# Designing a minibinder for a YdhG-like domain

This site on a YdhG-like domain-containing protein from a Gemmatimonadota bacterium posed a problem of mixed chemistry. Nonpolar side chains on its strands lay among loops bearing aromatic, acidic and basic groups, so a partner had to cover greasy surface while compensating polar atoms for the water they lost.

Target sequence: MEIASIFTVTEQALYPWAVPCARRHAARSLTAIRAGAFRRRDLAAAGEVLMRKAKPTTVTEYINAAPKEAQKKLREMRAILKTVAPKATEALKWGSPVFAEKRILFAYTAFKSHLNFMATHPAMEPFKAELAAYRTGEDTIQLPYDKPLPKALIRKIAAFRVKQVRETDARWRY

Starting binder, 66 residues: MDVKNMTIQDLIRAMERNPDQEDDIFYAWVMEHPDQVKALFAALRRQDPRLYRLMKDFYWFRFGPL

Backbone model:
Amino acid sequence: MEIASIFTVTEQALYPWAVPCARRHAARSLTAIRAGAFRRRDLAAAGEVLMRKAKPTTVTEYINAAPKEAQKKLREMRAILKTVAPKATEALKWGSPVFAEKRILFAYTAFKSHLNFMATHPAMEPFKAELAAYRTGEDTIQLPYDKPLPKALIRKIAAFRVKQVRETDARWRY
Amino acid sequence: MDVKNMTIQDLIRAMERNPDQEDDIFYAWVMEHPDQVKALFAALRRQDPRLYRLMKDFYWFRFGPL
């Protein structure tokens, strides 16, 4: 079985039960269906079968299910954010750890070689210069496991988001 | 909200009409209809550039690149 067929990219999320099932629909394409043998393999599919681990229901379970190198960075990330928002609850939302008070404060998602940290655009904007060292989206920062986490930067961004929520009831997204 | 039978246009309308839940609706729909994600972003890019920008980042945060 070619295990690399569906999740070969190192940047894919670690928890494929929350990855869109585009491969199932690709496997149901007329070409894949006519190939037959590949269709049977991909339906039950090497990806789905190999990745049918029990879904974590807590943040602790989520972290414990990750590879050991990722676990170290995920625990470090969790600890930083908990220090910033000690009264926030923690839960899994969309298959990802979130910290929440009245609103979602921030979230993170584990990938094979990095984590993504979502803190919202307004909370990232004041720190653009410091963020230049990282890949970013509008609301999201990519943090590789093979570099030290930028603890001070994470703390500043998270604290800014907490302040916005508490002072202005800033929504998670607009 | 039942995302199982939503078309792309149903999804876009639901997100536009429910801005406080647009992330929950988006993620639920994407998990149910992974084969339609590229078509969704093509439609969003034409129809609602604000949602297009937001949902690209939400997708990237959770699932990585398209």
């Amino acid at each position: 079985m070619e295990i690399a067929s569906i999740f070969t990219v190192t940047e894919q999320a670690l928890y494929p039960w929350a990855v869109p099932c585009a491969r199932r629909h690709a496997a149901r394409s007329l070409t894949a269906i006519r190939a037959g043998a590949f269709r049977r393999r991909d339906l039950a599919a090497a990806g789905e079968v190999l990745m049918r681990k029990a879904k974590p229901t807590t943040v602790t379970e989520y972290i414990n299910a990750a590879p050991k190198e990722a676990q170290k960075k995920l625990r470090e990330m969790r600890a930083i954010l908990k220090t910033v928002a000690p009264k926030a609850t923690e839960a899994l939302k969309w298959g990802s750890p979130v910290f929440a008070e009245k609103r979602i404060l921030f979230a993170y998602t584990a990938f094979k070689s990095h984590l993504n940290f979502m803190a919202t655009h307004p909370a990232m904007e004041p720190f653009k210069a410091e963020l230049a060292a990282y890949r970013t989206g509008e609301d999201t920062i990519q943090l590789p496991y093979d570099k030290p986490l930028p603890k001070a930067l994470i703390r500043k961004i998270a604290a800014f988001r907490v302040k916005q929520v508490r002072e202005t009831d800033a929504r998670w997204r607009y | 909200m039942d995302v199982k039978n939503m078309t792309i246009q149903d999804l876009i309308r639901a997100m536009e009409r429910n801005p406080d839940q647009e992330d929950d609706i988006f993620y639920a729909w994407v998990m149910e209809h992974p084969d339609q994600v590229k078509a969704l972003f093509a439609a969003l890019r034409r129809q609602d550039p604000r949602l297009y920008r937001l949902m690209k980042d939400f997708y990237w945060f959770r699932f990585g690149p398209l």

Every structure here was computed, and every binding outcome was inferred from those models rather than measured. At each step, a script introduced mutations into the current lead, the best design up to that point. Residues belong to the binder unless marked as the target's.

## 1. Y59R + R62L

In helix 4, Y59 had no lasting target contact, while R62 lay against target A18 and G95 and hydrogen-bonded to the backbone of target W94. The pair was strongly disfavored by the calculation. The binder sat differently, with R59 unengaged and L62 only grazing target T10. Leucine's side chain cannot donate a hydrogen bond, which may have contributed.

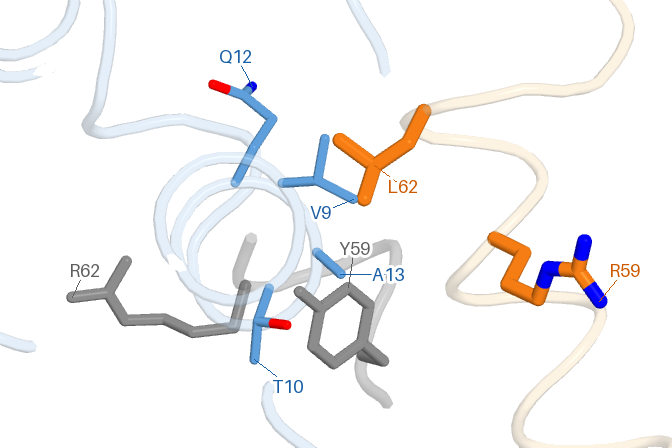
R62L + Y59R near target V9, T10 and A13, with the old binder overlaid on the new pose (old side chains gray, new ones orange, target residues blue). Only one of the repeated predictions is pictured each time, with dashes for its possible hydrogen bonds; the text goes by what most predictions agree on, which may be fewer bonds.

## 2. Y59D + R62K

The unengaged Y59 became acidic, and R62, the partner of the target W94 backbone, became lysine. This was predicted to diminish binding greatly. In a different pose, D59 met target F111 and K62 found no stable partner. Positive charge alone may not replace arginine's branched hydrogen-bonding group, although Y59D could also have been responsible.

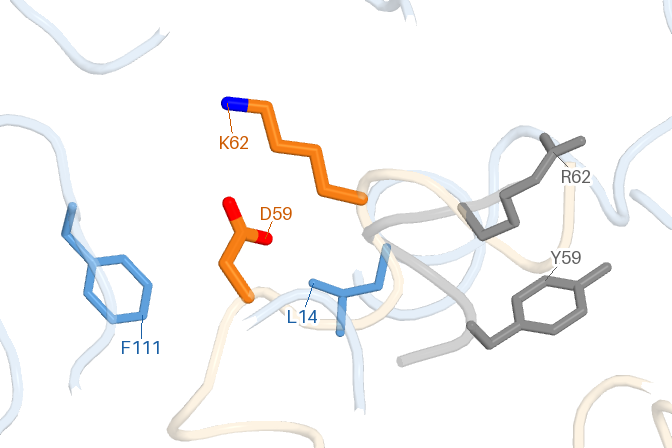
R62K + Y59D with target L14 and F111, the old binder overlaid on the new pose.

## 3. F58M + F61L

F58 rested on target M118. Further along helix 4, F61 filled a pocket lined by target W94, S96, A107, Y108, T109, N116, M118 and T140. The calculation heavily disfavored the variant, which could not be placed reliably. Removing both rings probably left too little nonpolar bulk to seat the helix.

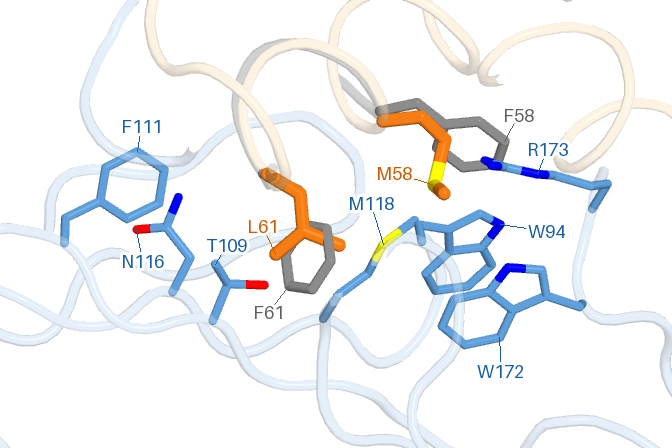
F61L + F58M among target W94, T109, N116 and M118.

## 4. M31F + Y59L + F63L

M31 in helix 2 touched target W94, F63 in helix 4 touched target A18 and V19, and Y59 had no regular partner. Predicted binding was sharply diminished. The binder adopted another pose, in which F31 and L63 were disengaged and L59 brushed target F111. Lost packing at 31 or 63 was a plausible cause.

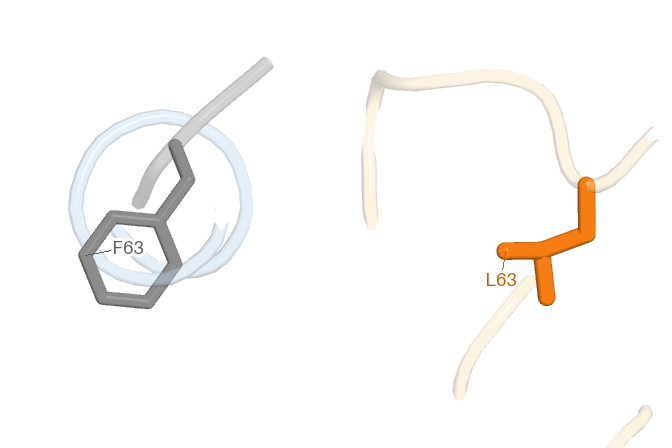
F63L, with the old binder overlaid on the new pose and no target residue near enough to draw.

## 5. R45K + F58M + P65E

R45 in helix 3 made no sustained contact, F58 lay on target M118, and P65 in the C-terminal loop skimmed target E11. The calculation favored this combination, and it became the current lead.

The pose shifted. E65 formed a salt bridge with target R135, M58 leaned on target R173, and K45 stayed unengaged. D23 also paired with target R173 and R62 gained a hydrogen bond to the target A13 backbone, while M31 left target W94 and F63 left target V19. The new charge pairs may explain the gain, though no mutation was isolated. Because F58M was tolerated here, F61L became the likelier culprit in step 3.

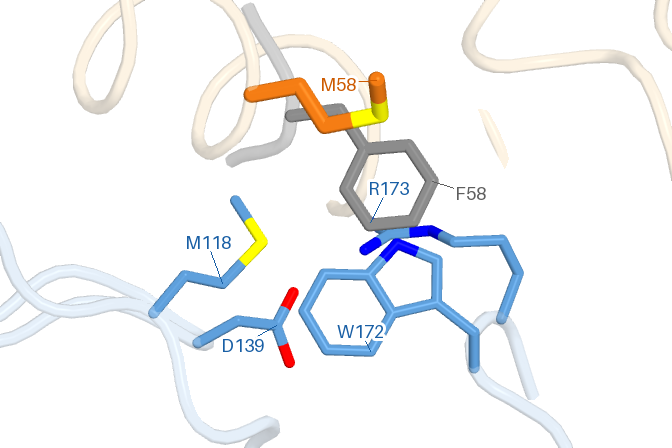
F58M beside target M118, D139, W172 and R173.

## 6. M58T + W60E + R62L

M58 contacted target R173, and W60 in helix 4 spread across target R135, T136, G137, T140 and Q142. R62 now hydrogen-bonded to the backbones of target A13, L14 and W94. Replacing all three was strongly disfavored.

In a shifted pose, T58 hydrogen-bonded to target R173, L62 touched target W94, and E60 kept only the backbone bond to target N116. D57 lost its hydrogen bond to target T140, and F61 parted from target W94. The new contacts apparently could not replace the broad indole surface and arginine's donors.

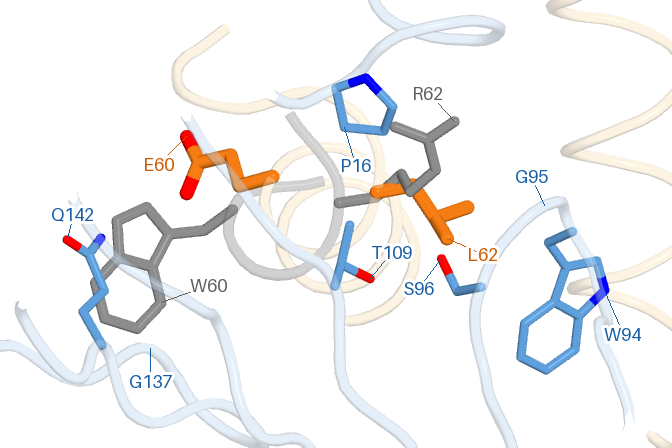
R62L + W60E near target W94, G95, G137 and Q142.

## 7. P19W + P34Q

Neither P19, in a loop, nor P34, in helix 3, consistently touched the target in the current lead. The mutations were predicted to diminish binding severely, and no dependable pose emerged. The contacts did not explain this, though the rigid prolines may have helped shape the binder itself.

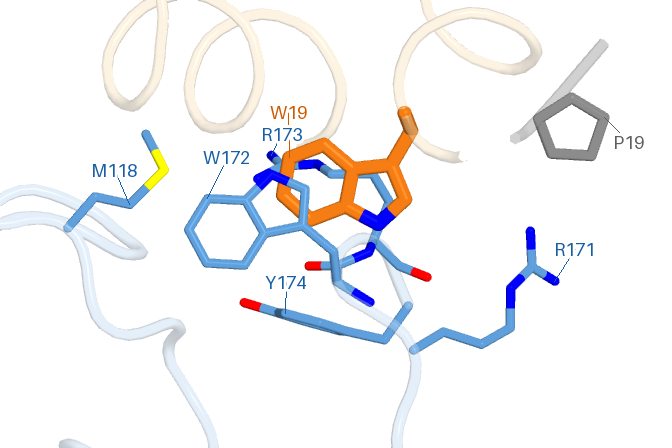
P19W near target R171, W172 and R173, with the variant overlaid on the earlier pose.

## 8. Y27W + D35E + R53Y

Y27 in helix 2 lay against target W94, D35 in helix 3 had no stable contact, and R53 in helix 4 formed a salt bridge with target E138. The calculation disfavored the set by a wide margin. Its placement was uncertain. Losing the charge pair or crowding target W94 with a larger ring could each have hurt.

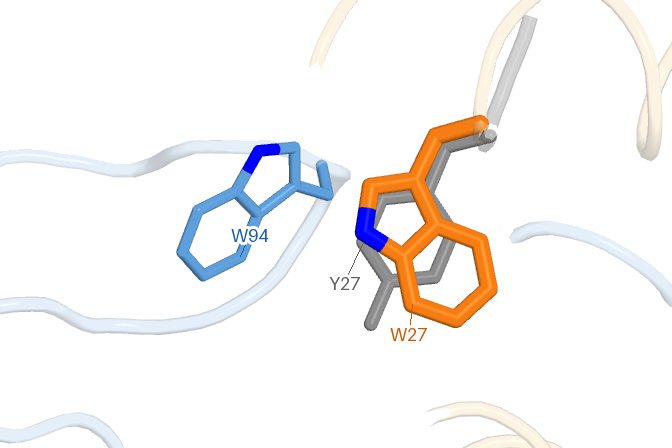
Y27W beside target W94, with the variant overlaid on the earlier pose.

## 9. F61V + R62E

F61 occupied the pocket over the target's strands, and R62 bonded to target backbone atoms. Modelled binding was greatly diminished, with no trustworthy pose. Valine was probably too short for the pocket, and glutamate cannot donate hydrogen bonds to carbonyls as arginine does.

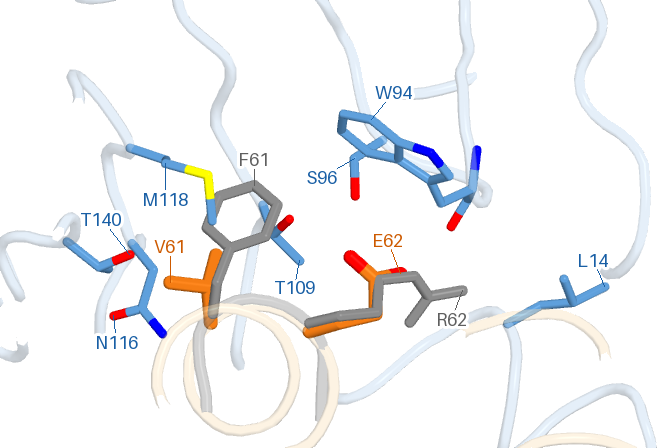
F61V + R62E near target L14, W94 and M118, with the variant overlaid on the earlier pose.

## 10. D24E + F63R + L66N

D24 in helix 2 paired with target K93 and hydrogen-bonded to target W94. F63 touched target A13, while the terminal L66 had no fixed partner. This step was heavily disfavored. The binder could not be positioned with confidence, perhaps because the longer acid misaligned its polar contacts or arginine suited the nonpolar patch poorly.

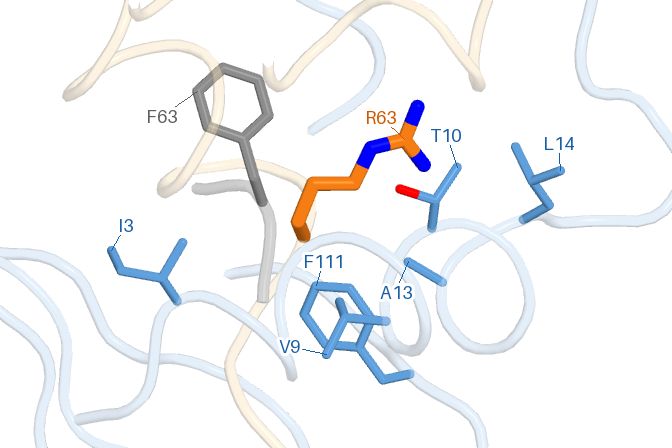
F63R among target V9, A13, L14 and F111.

## 11. F61L + F63Y

F61 sat in its pocket and F63 against target A13. The calculation predicted much diminished binding for the pair. In a shifted pose, L61 touched only target A107, N116 and M118 and made a backbone hydrogen bond to target T109. Y63 moved to target F7, and R62 lost its bond to target A13. As in step 3, leucine seemed to underfill the pocket, though it was never tested alone.

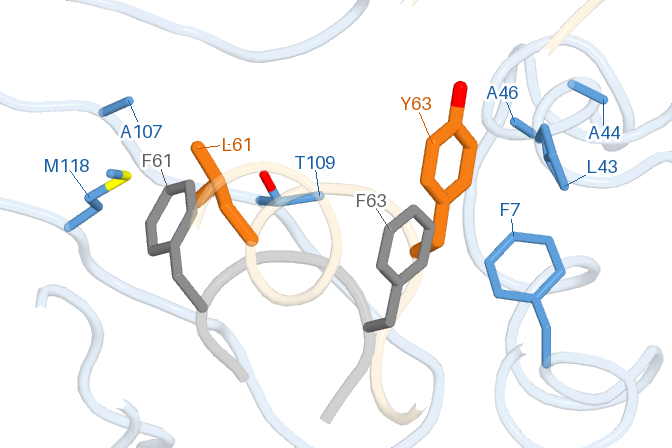
F61L + F63Y with target F7, A107, T109 and M118.

## 12. R53Q + R62Y

R53 paired with target E138, and R62 linked the backbones of target A13, L14 and W94. Exchanging both arginines was strongly disfavored and left the pose unresolved. A lost salt bridge and a disrupted hydrogen-bond network were both plausible causes.

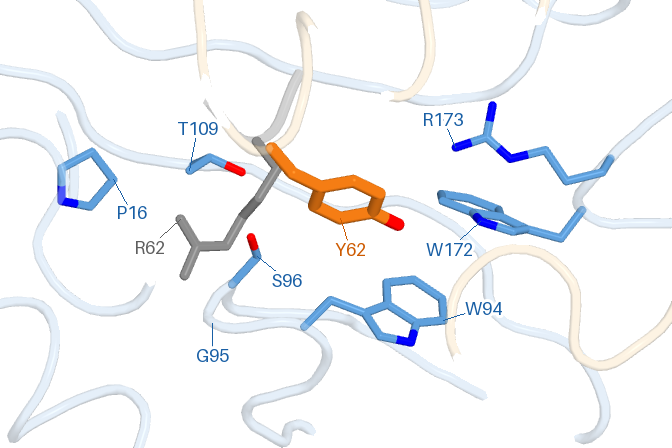
R62Y near target P16, W94, G95 and S96.

## 13. W60N + G64V

W60 covered the target loop around R135 and G137, while G64, just past helix 4, lightly touched target F111. Binding was predicted to diminish greatly.

N60 retained only the backbone bond to target N116, and V64 grazed target F111 and H114. As the binder shifted, D20 paired with target R103, L54 moved from target R173 to target E138, and E65 traded its salt bridge for contact with target F111. As in step 6, the backbone bond seemed insufficient without the indole, although losing glycine's flexibility may also have mattered.

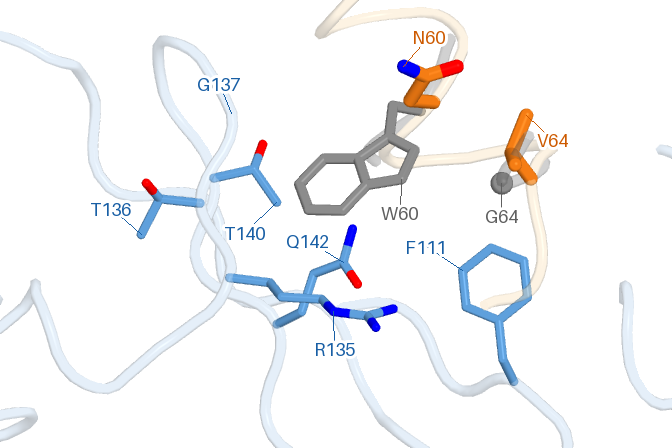
W60N + G64V beside target F111, R135, G137 and Q142.

## 14. Y27R + D57E

Y27 contacted target W94. D57 in helix 4 hydrogen-bonded to the backbone of target E138, D139 and T140 and to the target T140 side chain, despite the nearby negative charge of target D139. The calculation strongly disfavored the variant and gave no reliable placement. An extra methylene may have spoiled the close fit at 57, or the ring at 27 may have been missed.

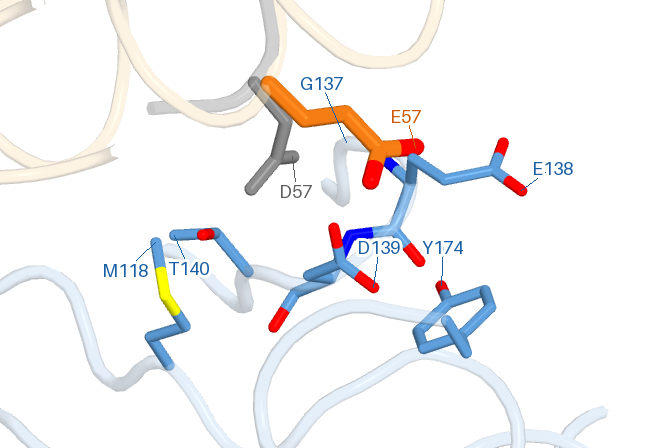
D57E near target E138, D139 and T140, with the variant overlaid on the earlier pose.

## 15. R50D + F61W + R62A

R50 in helix 4 just reached target Y174, F61 filled the pocket, and R62 held its backbone partners. Expected binding was severely diminished, and the pose was indeterminate. Tryptophan may have been too large for the pocket, but the loss of both arginines prevented a firm conclusion.

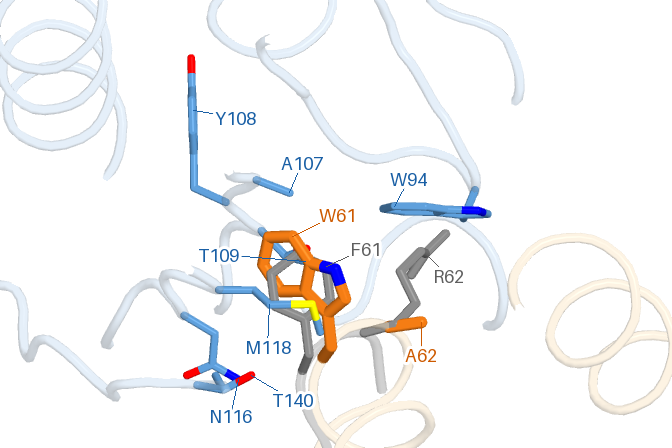
F61W + R62A among target W94, A107, N116 and M118, with the variant overlaid on the earlier pose.

## 16. Y27G + L66V

Y27 leaned on target W94, and L66 lacked a persistent contact. The calculation disfavored the pair, though less severely than the earlier losses. With the pose shifted, G27 was disengaged and V66 met target S5. Glycine removed the aromatic contact and may also have loosened helix 2.

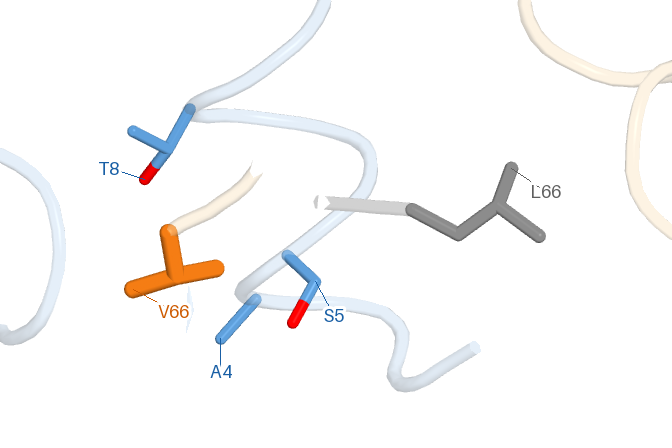
L66V near target A4, S5 and T8, with the old binder overlaid on the new pose.

## 17. E22H + M31P

In helix 2, E22 formed a salt bridge with target R173 and M31 rested on target L14. Predicted binding was essentially unchanged, so the current lead was kept. H22 and P31 only brushed those same partners. D57 gained a salt bridge with target R173 and R62 a contact with target G95, while F61 lost touch with target W94. Either the original contacts contributed little or the new ones compensated.

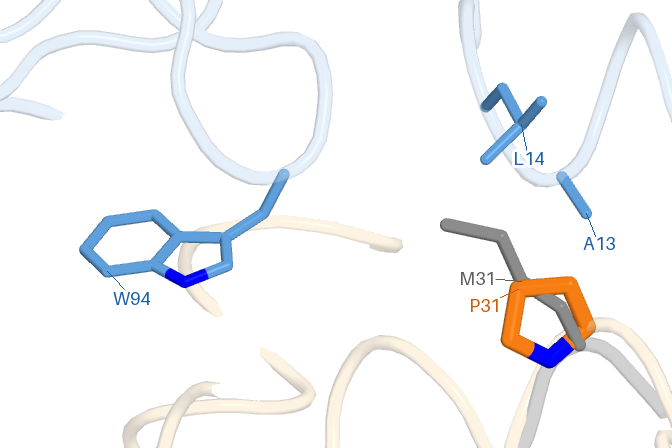
M31P beside target A13, L14 and W94.

## 18. M58F + F63W

M58, which returned here to its starting identity, had lain against target R173, and F63 against target A13. The pair was predicted to boost binding and became the current lead.

F58 nestled against target W94 and M118. W63 kept the contact with target A13 and added a hydrogen bond to its backbone, while R62 gained packing against target W94. Tryptophan offers an NH donor that phenylalanine lacks, and the ring at 58 probably improved nonpolar burial, but their contributions were not separated.

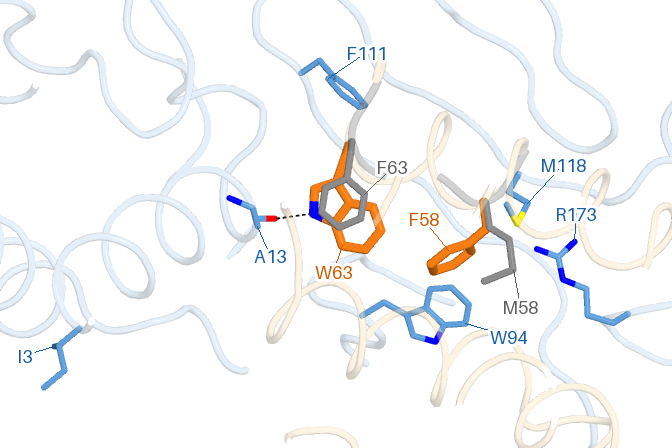
F63W + M58F with target A13, W94, M118 and R173.

## The final design and what the target wants

The design from step 18 was the best overall. It differed from the start by R45K + F63W + P65E, was strongly favored over it by the calculation, and had a confidently predicted interface.

Final sequence: MDVKNMTIQDLIRAMERNPDQEDDIFYAWVMEHPDQVKALFAALKRQDPRLYRLMKDFYWFRWGEL

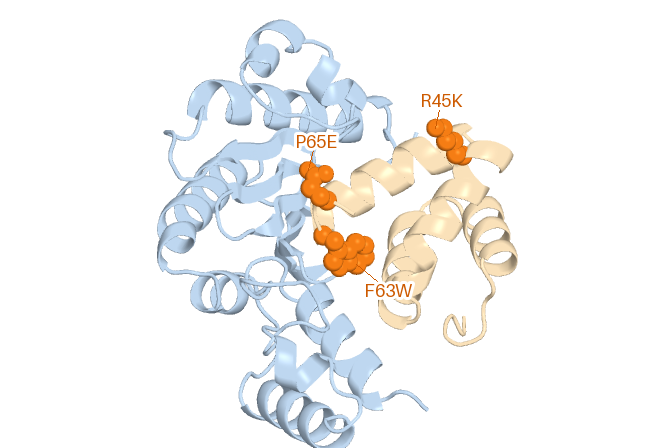
The whole final complex, with the target pale blue, the binder pale orange and the side chains of R45K + F63W + P65E as orange spheres.

The predictions favored an interface carried by helix 4 and rich in aromatic side chains: F61 in the strand pocket, W60 across the loop around target G137, F58 against target W94 and M118, and W63 at target A13. Around these rings they favored side chains that hydrogen-bond to the target's backbone, namely a short acid at 57, arginine at 62 and the indole at 63. Y27 added cover for target W94. At the rim, the favored design matched acids to bases, pairing D20 with target R103 and R171, D23 with target R173, D24 with target K93 and E65 with target R135.

The predictions argued against shrinking the rings at 60 and 61 or replacing R62, even with lysine. Variants that altered D24, Y27, R53, D57 or the prolines at 19 and 34 were also disfavored. Since mutations always came in groups, the warnings were firmest for positions that fared poorly again and again, above all 61 and 62.